# A minibinder against a helix-and-strand surface of adenylylsulfate kinase

The binder covers a surface of adenylylsulfate kinase from Campylobacterales where two helices lie beside a strand. Leucine, isoleucine and phenylalanine side chains form a hydrophobic patch there, bordered by polar side chains and backbone groups available for hydrogen bonding. All structures and binding outcomes described here are computed predictions rather than measurements.

Target sequence: MQGTLVYITGLSGSGKSTLAKAVVNDLLNLFKIHAIYLDGDLLRSCVSNDNYTLQGRLEMASYYVKVAKLLVDQGFIVVLSTISMFEAVRTFNRENFENYLEVFLDVSEEIRKNRDPKDFYKSNIQNMAGLNQTIELPTKSHLVFKDNYDIRCASKNIVEKII

Starting binder, 90 residues: GAEESLARIDALEAILERLQADPGSDEEELEEALEEAVEAIEEEENPKIKENLQIVVELVNALINNPTEDAIKNVSPIVRDFLSSARAEA

A model of the two together, with the target as the first chain:
């Protein structure tokens, strides 16, 4: 039986991990489903100091969705949160997951900066170091939540679409 | 140090080995062992080790709560890949 991939992406400070955890909690509390949460941003620091930092980030983003695929093939619901924004990865997801929900947290720069200035500054430094070209904002996401979206409502909306 | 990191890795591997040996046994005991491992992992200073073990925690927790033979058989190699990555860093 095929499981489900919930792929939550957004820039730093958009609430990705908070929403992902809310979804996992709602699945458990409302349906007794133990979903797997993969925090793709915890693994960003594993990109080595190799000569191809853009390629390294793409390889890491690709690796995590392939891990998610193996888990989903076992019937698990996998909730993956990531700052990574590669269209190639989203295309892979759409082509390879029978049950796939793509969620984009479209939160303005001002709100993201105010929520976590340290993390926003860190992401901006990476962009200034020539990494801007790797940010391919989603245009085909199934759900888009903007600015001061309500986490509880967003989580329930996501859960309703995957149950 | 390296000894503490290896102990954290070993604790998670022991939980996996118990799941593989007897799927579905002693869920509450395994949950307690996992909670203790999570607390120890918070003290881990090497970020690459810590990140690998945090993923292992998520996978093992899912197996404890849905311990079918197929899930354990097919997910265990994934868990071991992350454990091996953590050992390489220790």
């Amino acid at each position: 039986m095929q499981g489900t991939l919930v792929y939550i992406t957004g820039l730093s400070g958009s609430g990705k991990s908070t929403l992902a955890k809310a979804v996992v909690n709602d699945l458990l509390n409302l349906f007794k489903i133990h979903a797997i949460y993969l925090d793709g941003d915890l693994l960003r620091s594993c990109v080595s100091n190799d000569n191809y930092t853009l390629q390294g980030r793409l390889e890491m983003a690709s690796y995590y969705v392939k891990v998610a695929k193996l888990l989903v093939d076992q019937g698990f619901i996998v909730v993956l949160s990531t700052i990574s924004m590669f269209e190639a990865v989203r295309t892979f997801n759409r082509e390879n997951f029978e049950n796939y929900l793509e969620v984009f947290l479209d939160v303005s720069e001002e709100i993201r900066k105010n929520r976590d200035p340290k993390d926003f500054y860190k992401s901006n430094i990476q962009n200034m170091a020539g990494l801007n070209q790797t940010i391919e904002l989603p245009t085909k996401s199934h759900l888009v939540f903007k600015d001061n979206y309500d986490i509880r409502c967003a989580s329930k909306n996501i859960v309703e679409k995957i149950i | 140090g390296a000894e503490e990191s290896l102990a954290r890795i070993d604790a998670l591997e022991a939980i996996l080995e118990r799941l593989q040996a007897d799927p579905g046994s002693d869920e509450e005991e395994l949950e307690e062992a996992l909670e203790e491992a999570v607390e120890a992992i918070e003290e881990e200073e090497n970020p690459k080790i810590k990140e690998n073990l945090q993923i292992v925690v998520e996978l093992v927790n899912a197996l404890i709560n849905n311990p079918t033979e197929d899930a354990i058989k097919n997910v265990s190699p994934i868990v071991r890949d992350f454990l091996s990555s953590a050992r390489a860093e220790a």

The binder presents its third and fourth helices to the patch. Its Ile55, Leu59, Ala62 and Val75 rest against the target's Leu43, Leu71, Ile36 and Phe76, while its Glu51, Glu58 and Asn74 supply hydrogen bonds. Each step makes one substitution in the working design, meaning the best design so far, and is judged against it.

## The face of the fourth helix

The first step changes the binder's isoleucine 78, which lies against the target's Leu70, to phenylalanine. This substitution is expected to lower affinity for the target sharply. No reliable bound arrangement emerges, which suggests that the space beside the target's helix cannot accommodate a rigid aromatic ring. Ile78 stays.

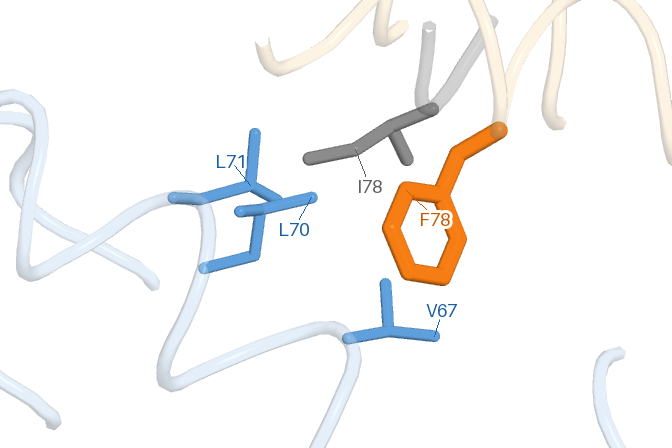
Isoleucine 78 to phenylalanine, with the old side chain in gray, the new one in orange, and the target's Val67, Leu70 and Leu71 in blue. In every panel, a dashed line is a polar contact in that particular model; the text counts only contacts that most of the models share.

One turn along, the binder's Phe82 only grazes the target's Tyr63. Changing phenylalanine 82 to leucine pushes predicted binding far downward. The variant cannot be placed on the target with confidence, and Phe82 is retained. So slight a contact does not explain the loss, although the ring may fill space that leucine cannot.

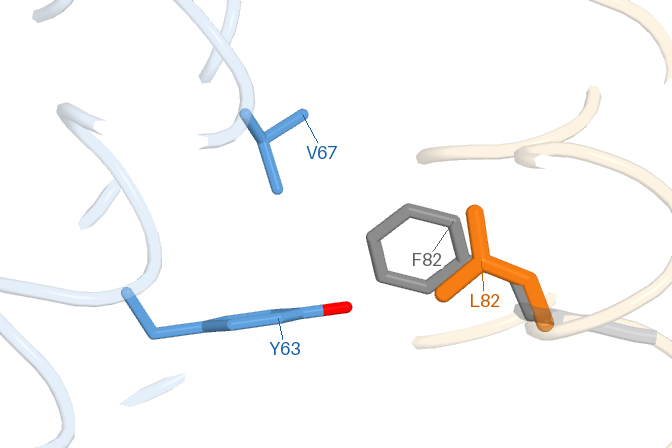
Phenylalanine 82 to leucine, overlaid on the earlier design's pose, near the target's Tyr63 and Val67.

## The edge at the target's His34

Near the end of the third helix, the binder's Asn65 rests against the target's His34. Following the substitution of asparagine 65 to histidine, the modelled complex shows improved binding. The new side chain meets the same partner, and its flat ring probably offers His34 a broader surface than the amide does. His65 enters the working design.

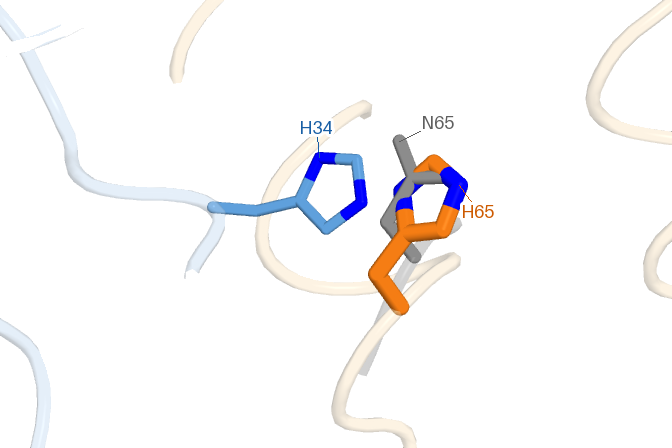
Asparagine 65 to histidine, beside the target's His34.

The binder is next changed from histidine 65 to glutamate, replacing the ring that lies against the target's His34. What follows for predicted binding is severe impairment. The complex has no dependable geometry. Since both asparagine and histidine fare better, the site plausibly prefers a neutral, planar group to a flexible acid, and His65 remains.

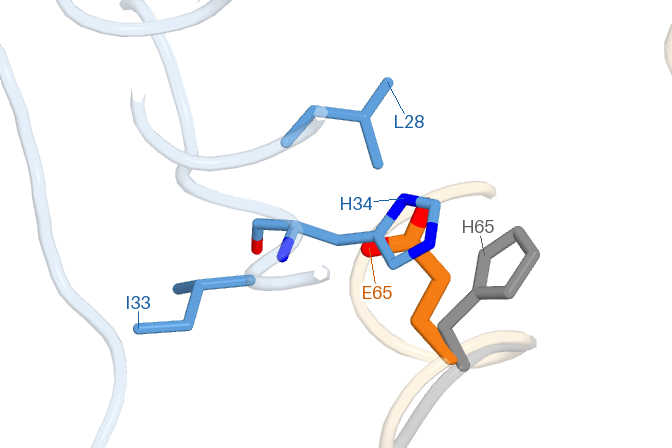
Histidine 65 to glutamate, overlaid on the earlier design's pose, with the target's Leu28, Ile33 and His34.

## The middle and start of the fourth helix

Back at position 78, the binder's isoleucine, in contact with the target's Leu70, is exchanged for its isomer. The isoleucine 78 to leucine variant is predicted to bind the target far better. Leu78 settles against the target's Val67. Leucine branches farther from the backbone and suits a helix well, so it may fit this space better than isoleucine while avoiding the bulk of phenylalanine. It is carried forward with His65.

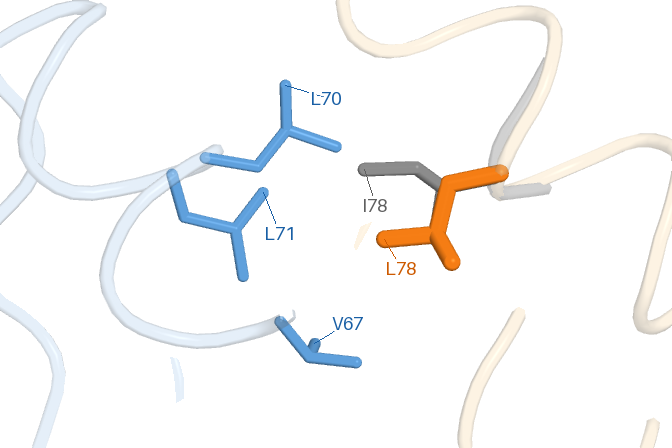
Isoleucine 78 to leucine, facing the target's Val67, Leu70 and Leu71.

The binder's Ala71 sits against the target's Phe76. Changing alanine 71 to glutamate is expected to lower affinity greatly. Glu71 still reaches Phe76, but the binder's Asn66 loses contact with that ring, its Leu78 leaves Val67, and its Asn61 loses a hydrogen bond to the target's His34. A long, charged side chain in this hydrophobic spot seems to displace the binder, so alanine is kept.

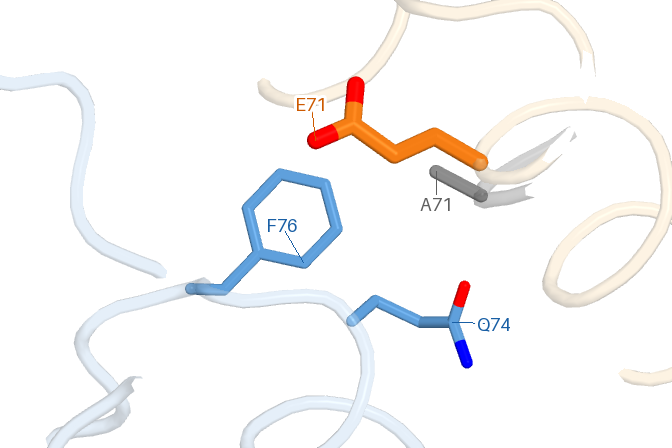
Alanine 71 to glutamate, near the target's Gln74 and Phe76.

## The target's strand and the neighboring Phe76

The binder's Glu58 lies along the target's Tyr37 and hydrogen-bonds to its backbone. Changing glutamate 58 to aspartate moves predicted binding essentially nowhere. The shorter acid loses the bond and only brushes the target's Ile36 and Tyr37, while the binder's Leu63 gains contact with Phe76. The gain may offset the loss, and the working design keeps Glu58.

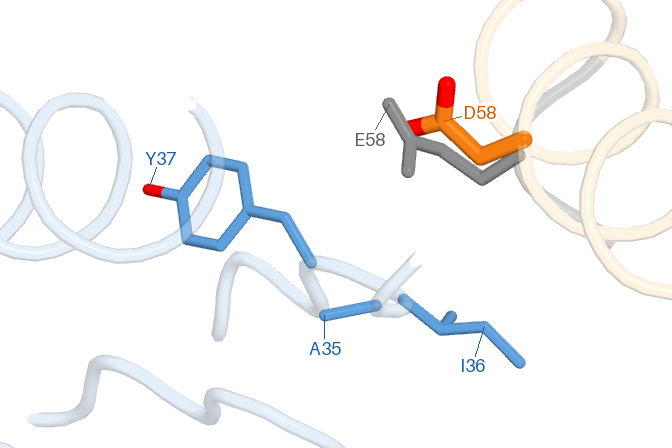
Glutamate 58 to aspartate, alongside the target's Ala35, Ile36 and Tyr37.

In the working design, Leu63 makes only glancing contact with the target's Phe76. Following the substitution of leucine 63 to methionine, the computed complex shows about the same binding. Methionine touches the ring just as lightly, and the binder's Leu78 slips from the target's Val67. One flexible hydrophobic residue apparently serves as well as another here, and Leu63 stays.

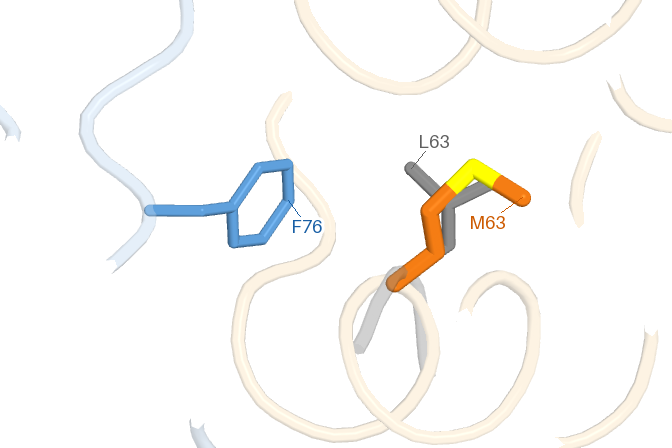
Leucine 63 to methionine, next to the target's Phe76.

The binder is then changed from glutamate 58 to leucine, at the residue bonded to the backbone of the target's Tyr37. The predicted consequence is a large impairment. Leu58 scarcely reaches Tyr37, and the binder's Lys48, Leu59 and Asn61 lose their respective links to the target's Ser45, Ile36 and His34. Aspartate also gives up the backbone bond, yet is tolerated, so the likelier problem is a nonpolar group beside the polar edge of the strand. Glu58 is retained.

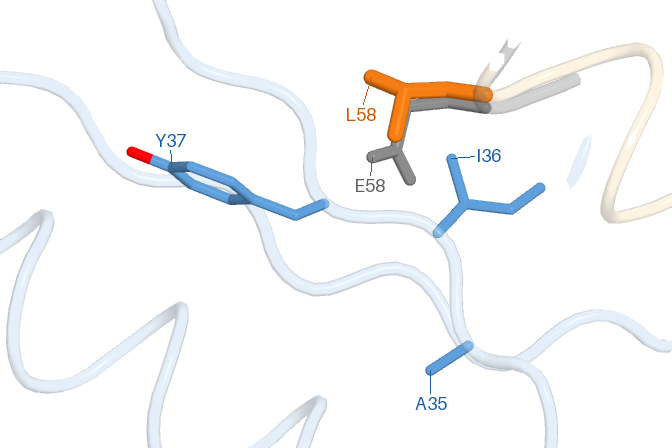
Glutamate 58 to leucine, with the target's Ala35, Ile36 and Tyr37.

## The rim around the target's Ser45

The binder's Lys48 hydrogen-bonds to the target's Ser48 and to the backbone of its Ser45. The lysine 48 to glutamine variant is expected to bind about as well. Glutamine preserves only the backbone bond, which implies that neither the positive charge nor the bond to Ser48 contributes much. The substitution is not adopted.

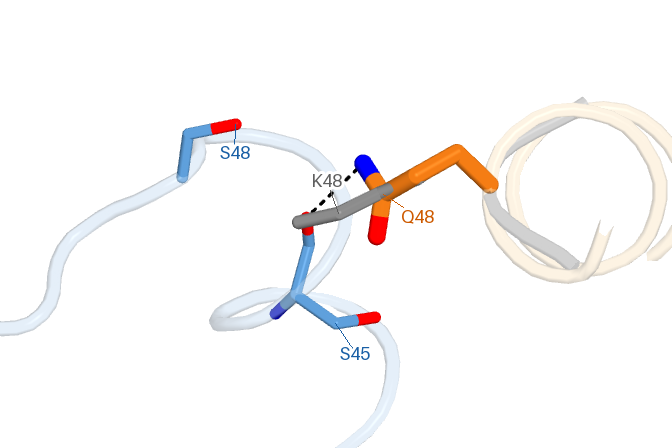
Lysine 48 to glutamine, near the target's Ser45 and Ser48.

Nearby, the binder's Glu51 leans on the target's Leu42 and hydrogen-bonds to Ser45. Changing glutamate 51 to lysine is expected to leave affinity roughly intact. Lysine touches both residues without forming that bond, and the binder's Lys48 loses its own bond to Ser45. Tolerance of a charge reversal suggests that the sign of the charge matters little here. The working design is unchanged.

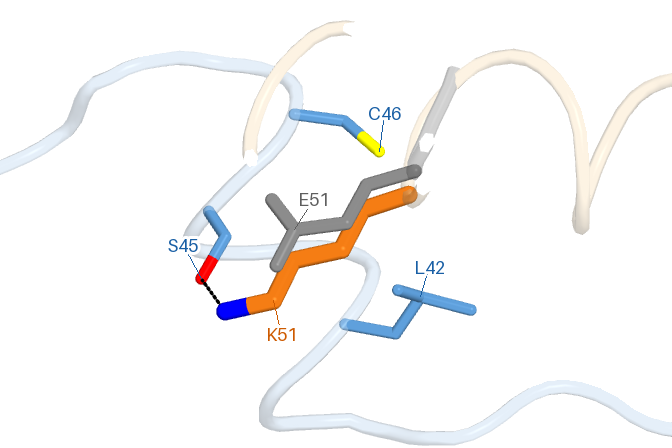
Glutamate 51 to lysine, facing the target's Leu42, Ser45 and Cys46.

## The third helix opposite the target's Phe76

The next step returns to the binder's Leu63, at the fringe of the target's Phe76. Changing leucine 63 to tyrosine drives modelled binding steeply downward. No trustworthy placement of the binder results. Given that methionine is accepted, the rigid ring or its hydroxyl may crowd the interface or disturb the binder's own helices. Leucine remains.

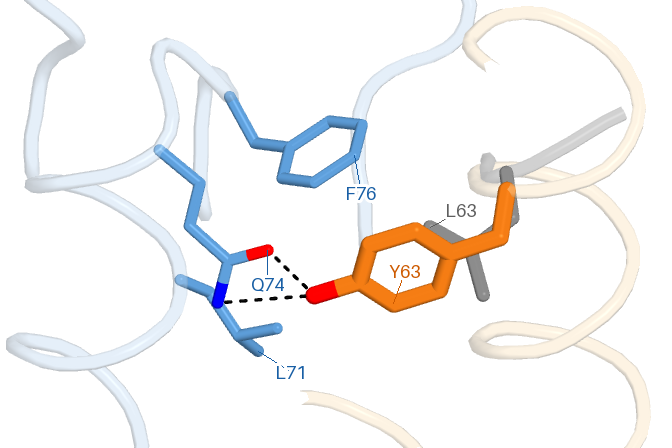
Leucine 63 to tyrosine, with the target's Leu71, Gln74 and Phe76.

The adjacent Ala62 of the binder nestles against the target's Ile36 and Phe76. Following the substitution of alanine 62 to tyrosine, the predicted complex shows greatly impaired binding. The binder's position becomes uncertain, probably because a space suited to a methyl group cannot take a phenol ring. Ala62 is kept.

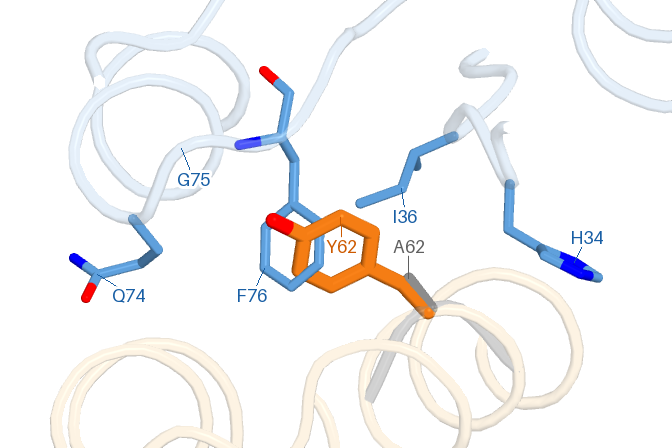
Alanine 62 to tyrosine, overlaid on the earlier design's pose, among the target's His34, Ile36, Gln74, Gly75 and Phe76.

## The target's helix from Leu42 to Cys46

The binder is changed from glutamate 51 to alanine, trimming the side chain that touches the target's Leu42 and bonds to Ser45. What follows for predicted binding is enhancement. Ala51 fits against Leu42, Ser45 and Cys46. The binder's Lys48 trades its bond to Ser45 for contact with the target's Cys46 and Val47, and its Asn52 bonds to the Cys46 backbone, although its Leu78 leaves Val67. Because the long glutamate and lysine perform alike, small size is the likely advantage, letting the helices draw closer. Ala51 joins the working design.

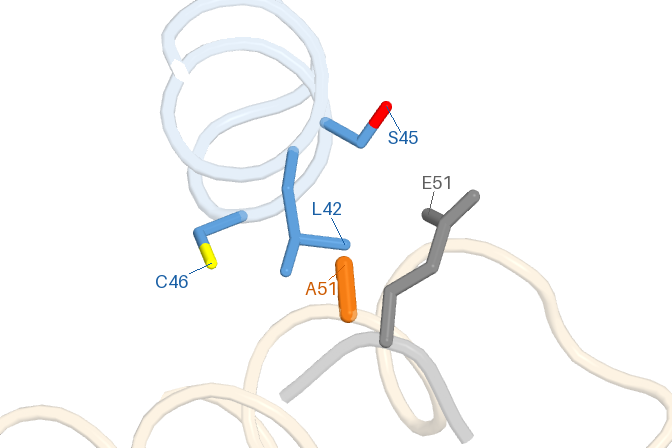
Glutamate 51 to alanine, beside the target's Leu42, Ser45 and Cys46.

## The target's strand and nearby loops

Another step replaces the binder's Ala62, which contacts the target's Ile36 and Phe76. The alanine 62 to histidine variant is predicted to bind far worse. Histidine keeps both partners, touches the target's His34 and bonds to its backbone, and the binder's Val75 gains contact with Phe76. However, the binder's Glu58 and Asn66 no longer lie against Tyr37 and Phe76, and its Asn61 loses the bond to His34. As with tyrosine, bulk appears to unsettle the surrounding interface, so alanine stays.

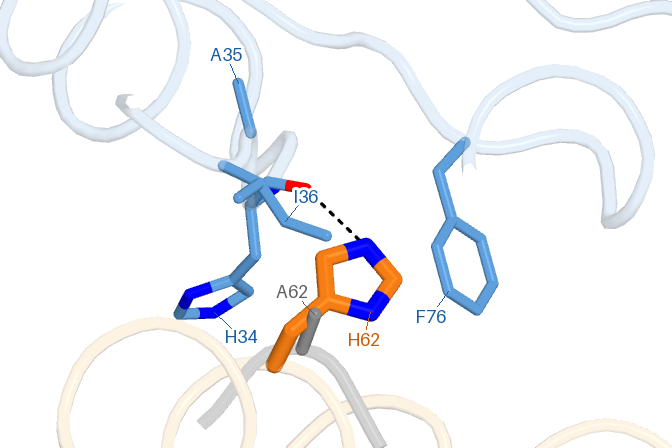
Alanine 62 to histidine, with the target's His34, Ala35, Ile36 and Phe76.

The binder's Glu58 still rests on the target's Tyr37 and bonds to its backbone. Changing glutamate 58 to glutamine is expected to leave affinity about where it is. The amide reproduces both interactions. Read together with aspartate and leucine, this suggests that the position needs polarity more than charge. The working design retains glutamate.

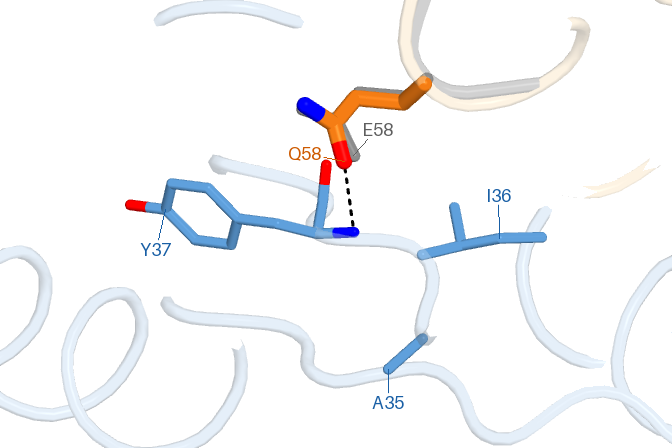
Glutamate 58 to glutamine, along the target's Ala35, Ile36 and Tyr37.

In the loop between the binder's two contact helices, Asn66 touches the target's Phe76. Changing asparagine 66 to arginine leaves computed binding essentially level. Arginine keeps that contact, reaches the target's Gly75 and bonds to the backbone of Gln74. The cost of ordering a long, flexible side chain may cancel these additions, and Asn66 is kept.

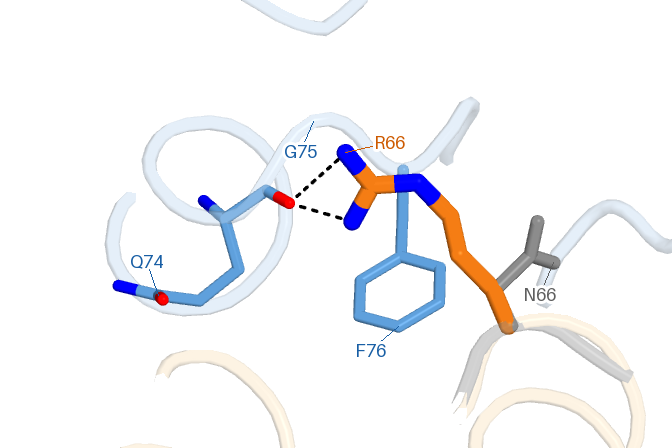
Asparagine 66 to arginine, near the target's Gln74, Gly75 and Phe76.

## The interface as a whole

The best design combines glutamate 51 to alanine, asparagine 65 to histidine and isoleucine 78 to leucine. It is predicted to bind far better than the start, and its interface is modelled with confidence. In this complex, His65 also hydrogen-bonds to the target's His34, Leu78 lies against the target's Leu71, and Phe82 meets the target's Leu43 and Cys46.

Final binder: GAEESLARIDALEAILERLQADPGSDEEELEEALEEAVEAIEEEENPKIKANLQIVVELVNALIHNPTEDAIKNVSPLVRDFLSSARAEA

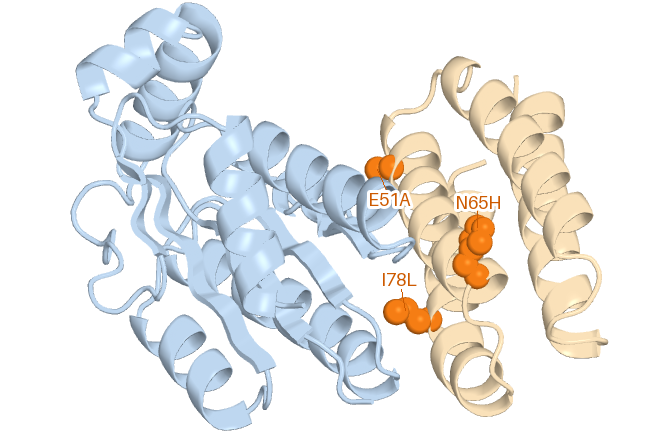
The final complex, with the target in pale blue, the binder in pale orange, and the side chains that differ from the start as orange spheres.

The predictions favor a hydrophobic center in which the binder's Ile55, Leu59, Val75, Leu78 and Phe82 cover the target's Ile36, Leu42, Leu43 and Leu71. Shape matters within it, with leucine preferred to isoleucine or phenylalanine at binder position 78, and phenylalanine to leucine at 82. Alanine is favored where the binder comes close to the target, at 51 against the helix bearing Ser45 and at 62 and 71 around Phe76.

At the border, the predictions favor histidine at binder position 65, opposite the target's His34, and a polar residue at 58, beside the strand. Positions 48 and 66 accept the polar alternatives tried, without evident gain. The choices to avoid, on the same computed evidence, are bulky rings at 62, 63 and 78, glutamate at 65 or 71, and a nonpolar side chain such as leucine at 58.